# Redesigning a minibinder against a phage protein

The target is a phage protein: MSNIDKQALTKVYVTKYALTEGPFSIDAEILYEGLMAVYSVNGYLNHVHGKDFWLTEQEALADCERRRQAKIKSLEKQKSKLEKMTFAIKEVLS

The starting minibinder: DRLSIEELIRALFSDFVEEVREFGDEEEAFREFLEELRKILRAMGEPFSEEVREIIRRLYRRYERQ

Co-folded model of the target and the binder:
């Protein structure tokens, strides 16, 4: 199978869906001086940018860990909010 | 393979909304959205124009109503 339109493709490691689908590698076209990558899945173009793709597996795995810790921190905040929540039943008059 | 400027802004803004929903730091997430958008526009040779600002304002108003 030839490359798509003979464009130069670079293997990238996508972490955008790390906490749901998991990280994956794919050949992508690099755009805008390395700020975006575009790849095709079943004929559909996907664009990723910023901290959502990496050029090395090591960087991608580090990002997966960062995302895990950020999510855990977010969940601890939500847990604390729920533990401090109080309830008062309001009467709704019609 | 390339996005129009409006498609780019919408894609980056959608990611900003998702980040706020997951992590809760709206001010930081919006600042990062603006920084990333400026970098990509510069790489495309496009100005951070009034049209770009208007698209962002429209998206932000819609987001605030949610």
């Amino acid at each position: 199978m030839s490359n798509i339109d003979k464009q130069a493709l670079t293997k990238v490691y996508v972490t955008k869906y790390a906490l749901t689908e998991g990280p994956f590698s794919i050949d992508a076209e690099i755009l805008y001086e390395g700020l975006m990558a575009v790849y095709s899945v079943n004929g559909y173009l996907n664009h990723v940018h910023g901290k959502d793709f990496w050029l090395t597996e090591q960087e991608a795995l580090a990002d997966c860990e960062r995302r895990r810790q950020a999510k855990i921190k977010s969940l601890e905040k939500q847990k604390s909010k729920l533990e401090k929540m109080t309830f008062a039943i309001k009467e709704v008059l019609s | 393979d390339r996005l129009s400027i409006e498609e780019l802004i919408r894609a980056l803004f959608s990611d900003f909304v998702e980040e706020v929903r997951e992590f809760g730091d709206e001010e930081e997430a919006f600042r990062e959205f603006l920084e990333e958008l400026r970098k990509i526009l510069r790489a495309m040779g496009e100005p951070f124009s009034e049209e770009v600002r208007e698209i962002i304002r429209r998206l932000y108003r819609r987001y605030e109503r949610q």

All structures and changes in binding described here are computer predictions, not laboratory measurements.

## Step 1: L12I/I40M

Making L12I/I40M in the starting binder is predicted to weaken binding. Binder Leu12, in helix 1, rests against target His49, while Ile40, in helix 2, meets target Tyr32, Leu35 and Met36. The variant cannot be placed reliably on the target. Both replacements stay hydrophobic, so side-chain shape may matter at one or both sites.

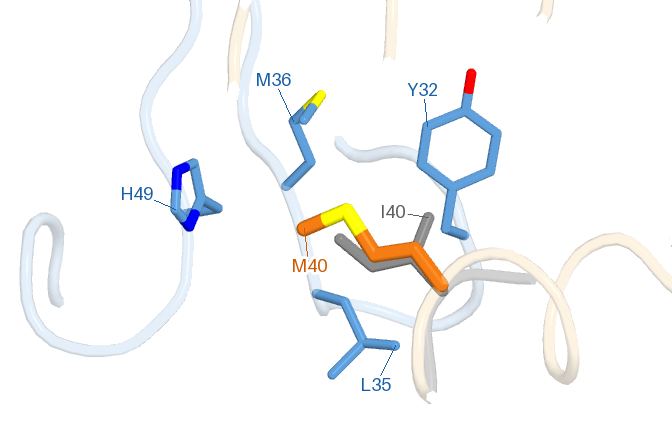
I40M near target Tyr32, Leu35 and Met36, with the old side chain gray, the new one orange and target residues blue. These views use one predicted model apiece and draw its polar contacts as dashes; the description keeps to bonds found in a majority of the models.

## Step 2: L8I/D15H

L8I/D15H, both in helix 1, weakens predicted binding. Originally, binder Leu8 touches target Met36, and Asp15 forms a salt bridge with target Lys16 and a hydrogen bond with His49, though it lies near the target's negative Asp52. Histidine would give up the salt bridge, but the variant's placement is too uncertain to confirm a cause.

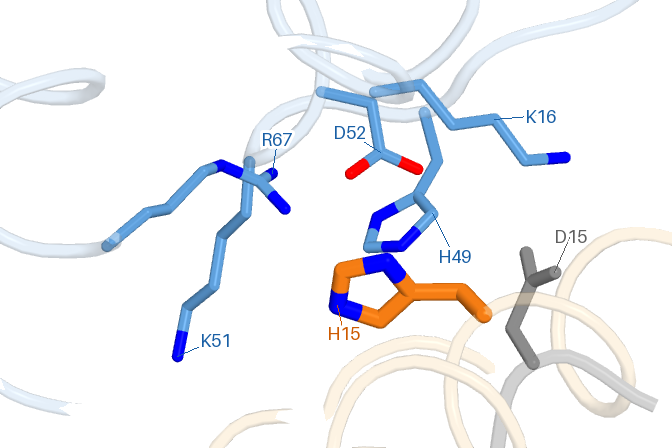
D15H among target Lys16, His49 and Asp52.

## Step 3: D1M/D15E

With D1M/D15E, binding is expected to weaken. Binder Asp1, in the opening loop, touches target Leu45 and makes a backbone hydrogen bond with His47, close to the like-charged Glu29. Methionine removes that charge, while glutamate keeps position 15 negative but lengthens it. No dependable arrangement emerges to show which replacement hurts.

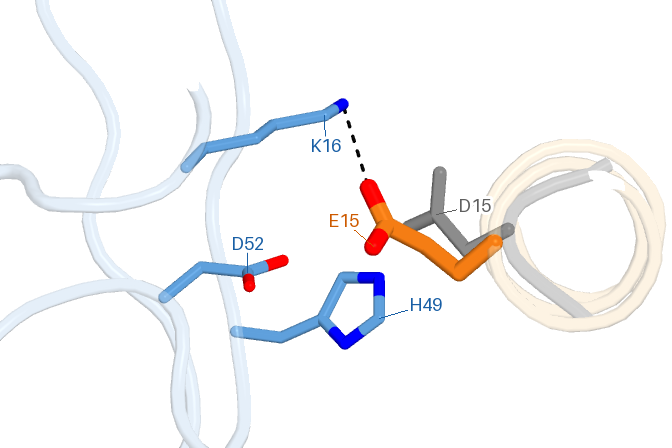
D15E beside target Lys16, His49 and Asp52.

## Step 4: L3N/L12N

L3N/L12N is predicted to weaken binding sharply. Binder Leu3 and Leu12 lie against His47 and His49, respectively, on a target strand. Polar asparagine offers less greasy surface to cover those rings, a plausible explanation, although the new contacts cannot be established.

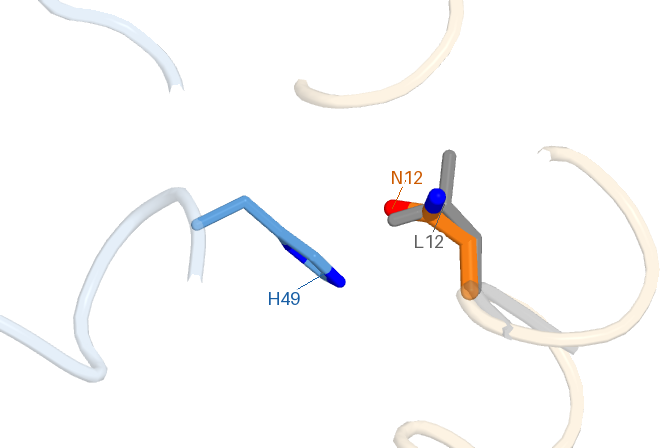
L12N next to target His49.

## Step 5: F23Q/I40V

Predicted binding becomes much weaker with F23Q/I40V. Binder Phe23, in helix 1, leans on Ala70 and Lys71 of a target helix. Glutamine removes its aromatic ring, and valine shortens the binder's reach toward target Tyr32, Leu35 and Met36. Thinning separate hydrophobic patches at once may be why no convincing complex forms in the model.

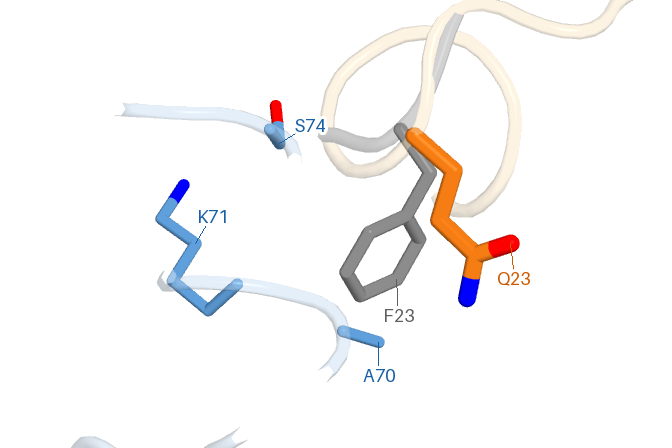
F23Q near target Ala70, Lys71 and Ser74, with the variant laid onto the earlier design's pose.

## Step 6: R2E/F23E

The pair R2E/F23E weakens modelled binding. In the parent sequence, Arg2 touches target Leu31 and Phe23 covers target Ala70 and Lys71. Glutamate might pair with that lysine in principle, but it is a poor substitute for a ring on nonpolar surface. Where this variant sits remains unclear.

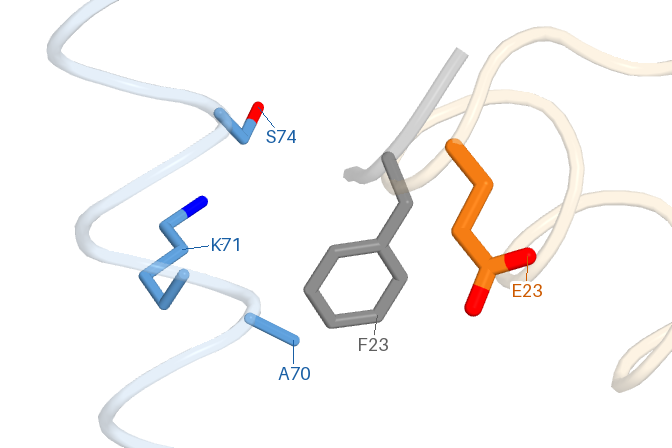
F23E alongside target Ala70, Lys71 and Ser74.

## Step 7: D15S/K39V

D15S/K39V is expected to weaken binding. Serine cannot keep binder Asp15's salt bridge to target Lys16, and valine is much shorter than binder Lys39, which reaches from helix 2 to target Leu35. Either loss could matter, and there is no trustworthy model of the complex to distinguish them.

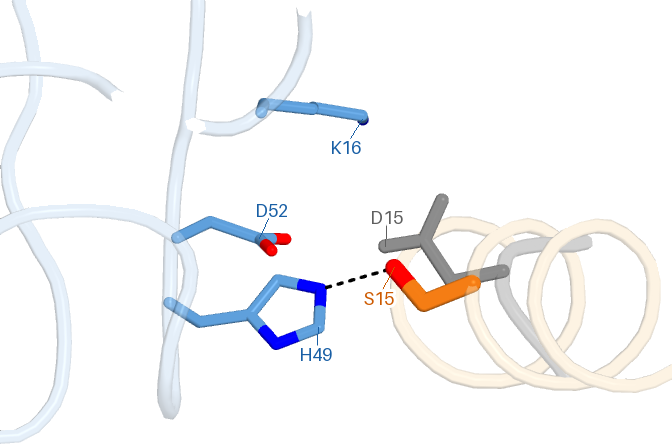
D15S with target Lys16, His49 and Asp52.

## Step 8: L3V/L8T

Introducing L3V/L8T greatly weakens predicted binding. The binder's Leu3 and Leu8 contact target His47 and Met36, respectively. Both replacements are shorter and branch near the backbone, and threonine adds polarity. They may fail to reach their partners, though the variant's position is unresolved.

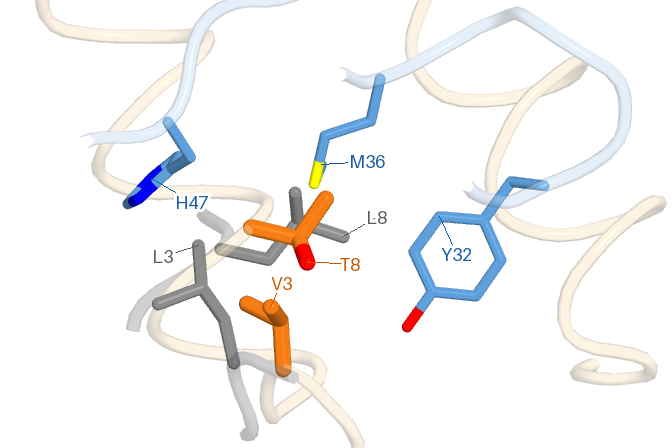
L3V and L8T near target Tyr32, Met36 and His47.

## Step 9: D1Q/E36T

D1Q/E36T leaves predicted binding about the same. Binder Gln1 keeps the contacts with target Leu45 and His47 without placing a negative charge beside Glu29. In helix 2, Thr36 trades Glu36's hydrogen bond to the backbone of target Gly50 for contact with His49, while binder Ile40 loses target Met36. Gains and losses may cancel. The starting design remains the parent sequence.

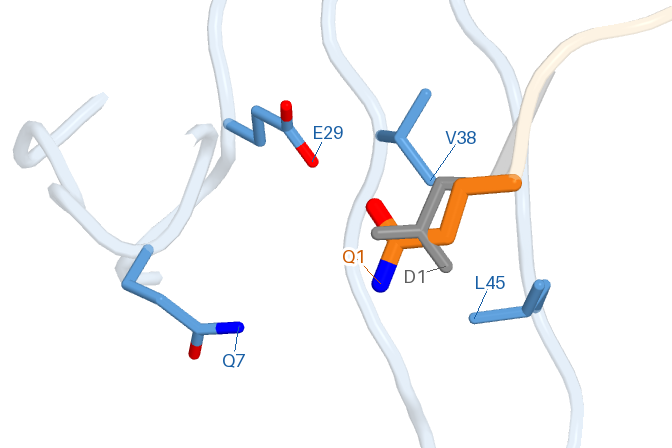
D1Q among target Glu29, Val38 and Leu45.

## Step 10: L12K/I40W

For L12K/I40W, the prediction is far weaker binding. Lysine puts a charge where binder Leu12 meets target His49, and tryptophan brings a bulky ring where Ile40 fits against target Tyr32, Leu35 and Met36. Charge burial and crowding are both plausible, but no reliable placement is available to check them.

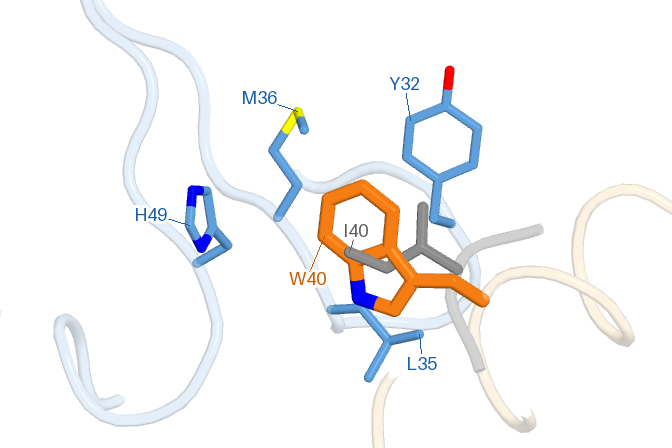
I40W beside target Tyr32, Leu35 and Met36.

## Step 11: D1H/A11V

D1H/A11V is predicted to strengthen binding. Binder His1 stays against target Leu45, and its backbone hydrogen bond goes to Glu29 instead of His47, with the charge repulsion gone. Val11, in helix 1, grazes target His47 and His49, where alanine had no steady contact.

Binder Leu3 also gains contact with target Met36 and a backbone hydrogen bond to Tyr32, while binder Arg2 and Ile40 lose target Leu31 and Met36, respectively. The opening loop may sit better, though neither replacement can be credited alone. Both enter the parent sequence.

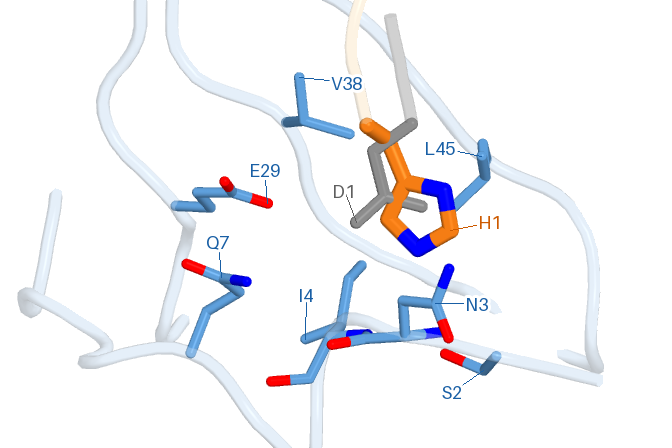
D1H near target Glu29, Val38 and Leu45.

## Step 12: D15A/A43G

With D15A/A43G, modelled binding weakens greatly. Binder Ala15 touches target His49, as Asp15 does in the current parent sequence, but Gly43, in helix 2, loses alanine's hold on target Tyr32 and Glu33. Binder Glu18 gains a salt bridge to target Lys16, while Glu22 stops resting on target Lys71 and Glu36 loses its bond to target Gly50. Glycine may cost both packing and helix stability.

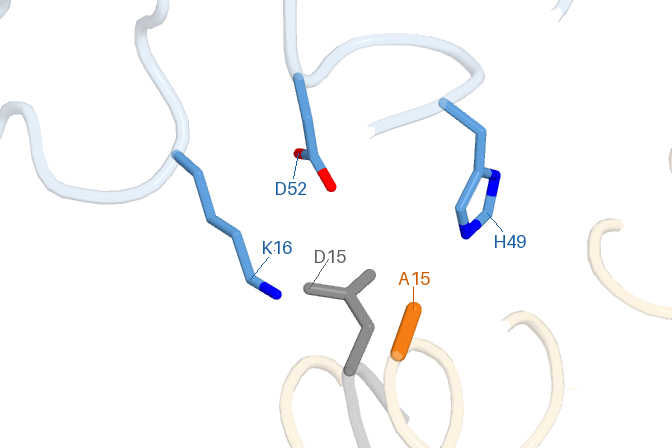
D15A alongside target Lys16, His49 and Asp52.

## Step 13: D15S/E22W

Predicted binding strengthens with D15S/E22W, and both are carried forward. Binder Ser15 hydrogen-bonds to target His49 without a charge near Asp52. Trp22, in helix 1, keeps glutamate's contacts with target Lys71 and extends to Leu19 and Thr20, while binder His1 picks up target Val38. D15S also appeared in step 7, so that loss may reflect K39V or the different parent sequence.

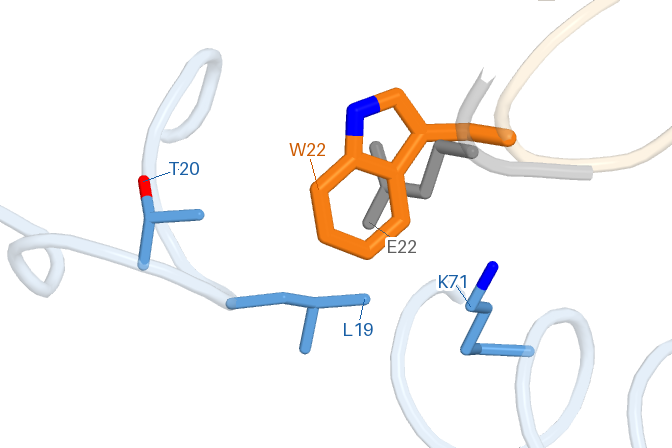
E22W with target Leu19, Thr20 and Lys71.

## Step 14: H1R/W22E

H1R/W22E makes little difference to predicted binding, so the parent sequence stays. Binder Arg1 retains target Leu45 but not Val38. Glu22 gives up tryptophan's contacts with target Leu19, Thr20 and Lys71 for a backbone hydrogen bond to Ser74. The contacts do not explain the unchanged result, which hints that the large ring contributes less than its size suggests.

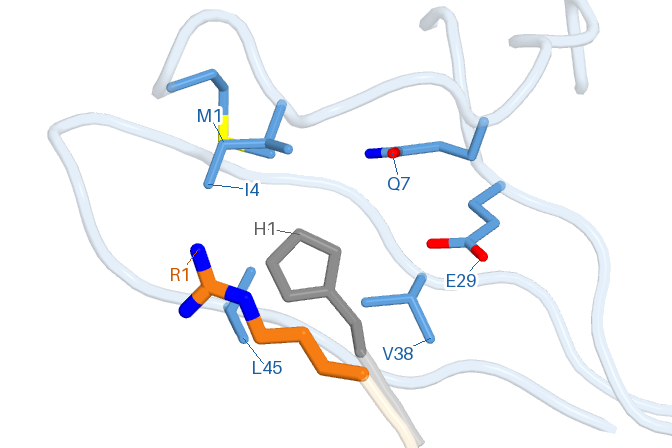
H1R among target Glu29, Val38 and Leu45.

## Step 15: W22E/A43V

The combination W22E/A43V is expected to strengthen binding and becomes the parent sequence. Binder Glu22 keeps only the backbone hydrogen bond to target Lys71, and neighboring Phe23 gains target Arg67. Val43 meets target Tyr32 and Glu33 as alanine did, but with more nonpolar surface. A snugger fit there is plausible, although valine is never tested alone.

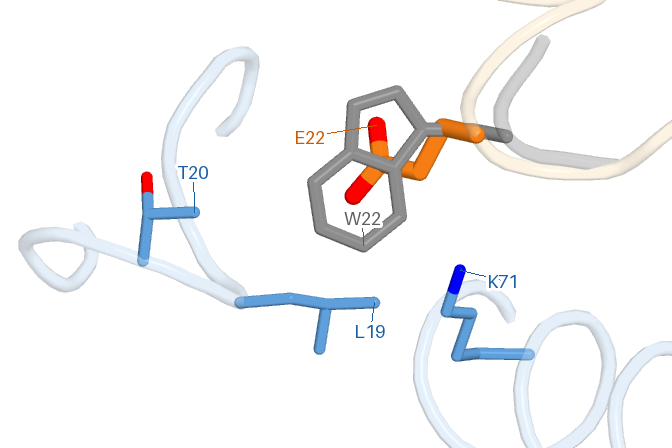
W22E beside target Leu19, Thr20 and Lys71.

## Step 16: F23S/I40V

F23S/I40V weakens computed binding by a wide margin. Binder Phe23 nestles among target Leu19, Arg67, Ala70 and Lys71, with a backbone hydrogen bond to Ser74, whereas serine only brushes Ala70 and Ser74. Binder Val40 keeps target Tyr32 and Leu35, making the missing ring the likelier cause.

Elsewhere, binder His1, Glu18 and Glu22 lose their links to target Val38, Lys16 and Lys71, respectively. New contacts from binder Leu8 and Val11 to target Met36, and from Val11 to target His47, apparently do not compensate.

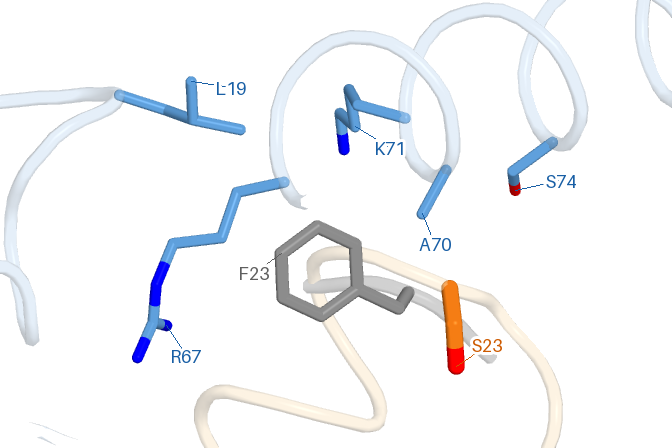
F23S among target Leu19, Arg67, Ala70, Lys71 and Ser74.

## Step 17: H1R/F23Y

H1R/F23Y is predicted to weaken binding and is not kept. Binder Arg1 leaves target Val38 and Leu45 for Glu29, and Tyr23 retains only target Ala70. Binder Glu22 gains packing and a salt bridge with target Lys71, while Lys39 loses target Leu35. Since H1R was part of a neutral pair in step 14, tyrosine's added hydroxyl is the stronger suspect.

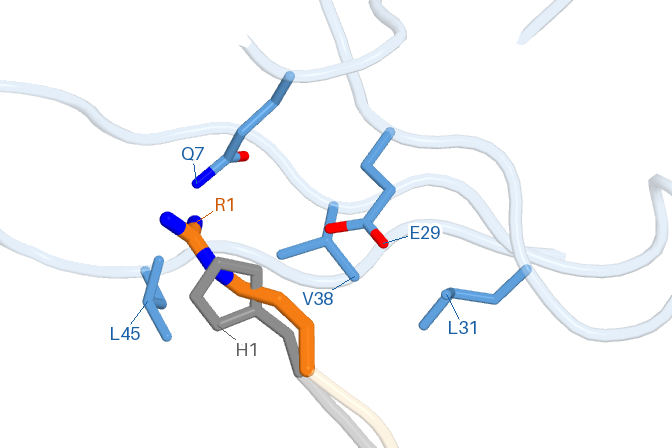
H1R near target Glu29, Leu31, Val38 and Leu45.

## The final design: D1H/A11V/D15S/A43V

The best design comes from step 15 and is predicted to bind far more strongly than the start, with a confidently modelled interface. Position 22 is back to its original glutamate.

Its sequence: HRLSIEELIRVLFSSFVEEVREFGDEEEAFREFLEELRKILRVMGEPFSEEVREIIRRLYRRYERQ

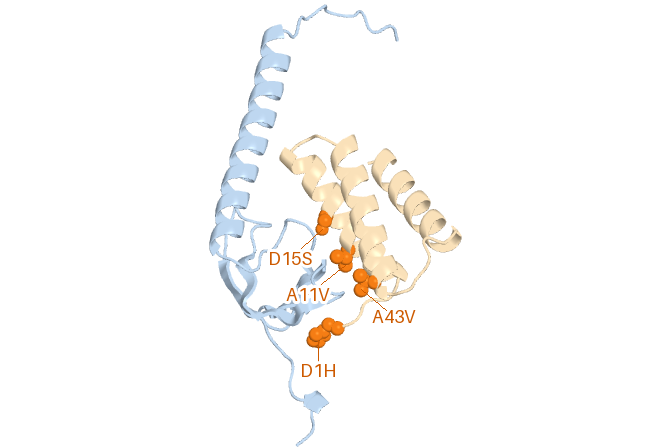
The final complex, with the target pale blue, the binder pale orange and side chains that differ from the start as orange spheres.

## What this target wants from a binder

The predictions favor hydrophobic cover on several patches. Binder Phe23 supplies a nonpolar ring for target Leu19 and the helix bearing Arg67, Ala70 and Lys71. Binder Leu3 covers target Met36 and His47, and Leu12 covers target His49. From helix 2, Lys39, Ile40, Val43 and Met44 lay aliphatic surface over target Tyr32, Glu33 and Leu35.

Near the target's acidic Glu29 and Asp52, the favored design has histidine at binder position 1 and a small, neutral hydrogen-bonding serine at 15. Binder Glu18 pairs with target Lys16, and Glu36 bonds to the backbone of target Gly50. Position 22 makes a backbone hydrogen bond and does not appear to need bulk.

Because replacements come in pairs, individual rules remain inferences. Still, the predictions argue against polar substitutes for binder Leu3, Leu8, Leu12 or Phe23, against reshaping Ile40, and against glycine at position 43.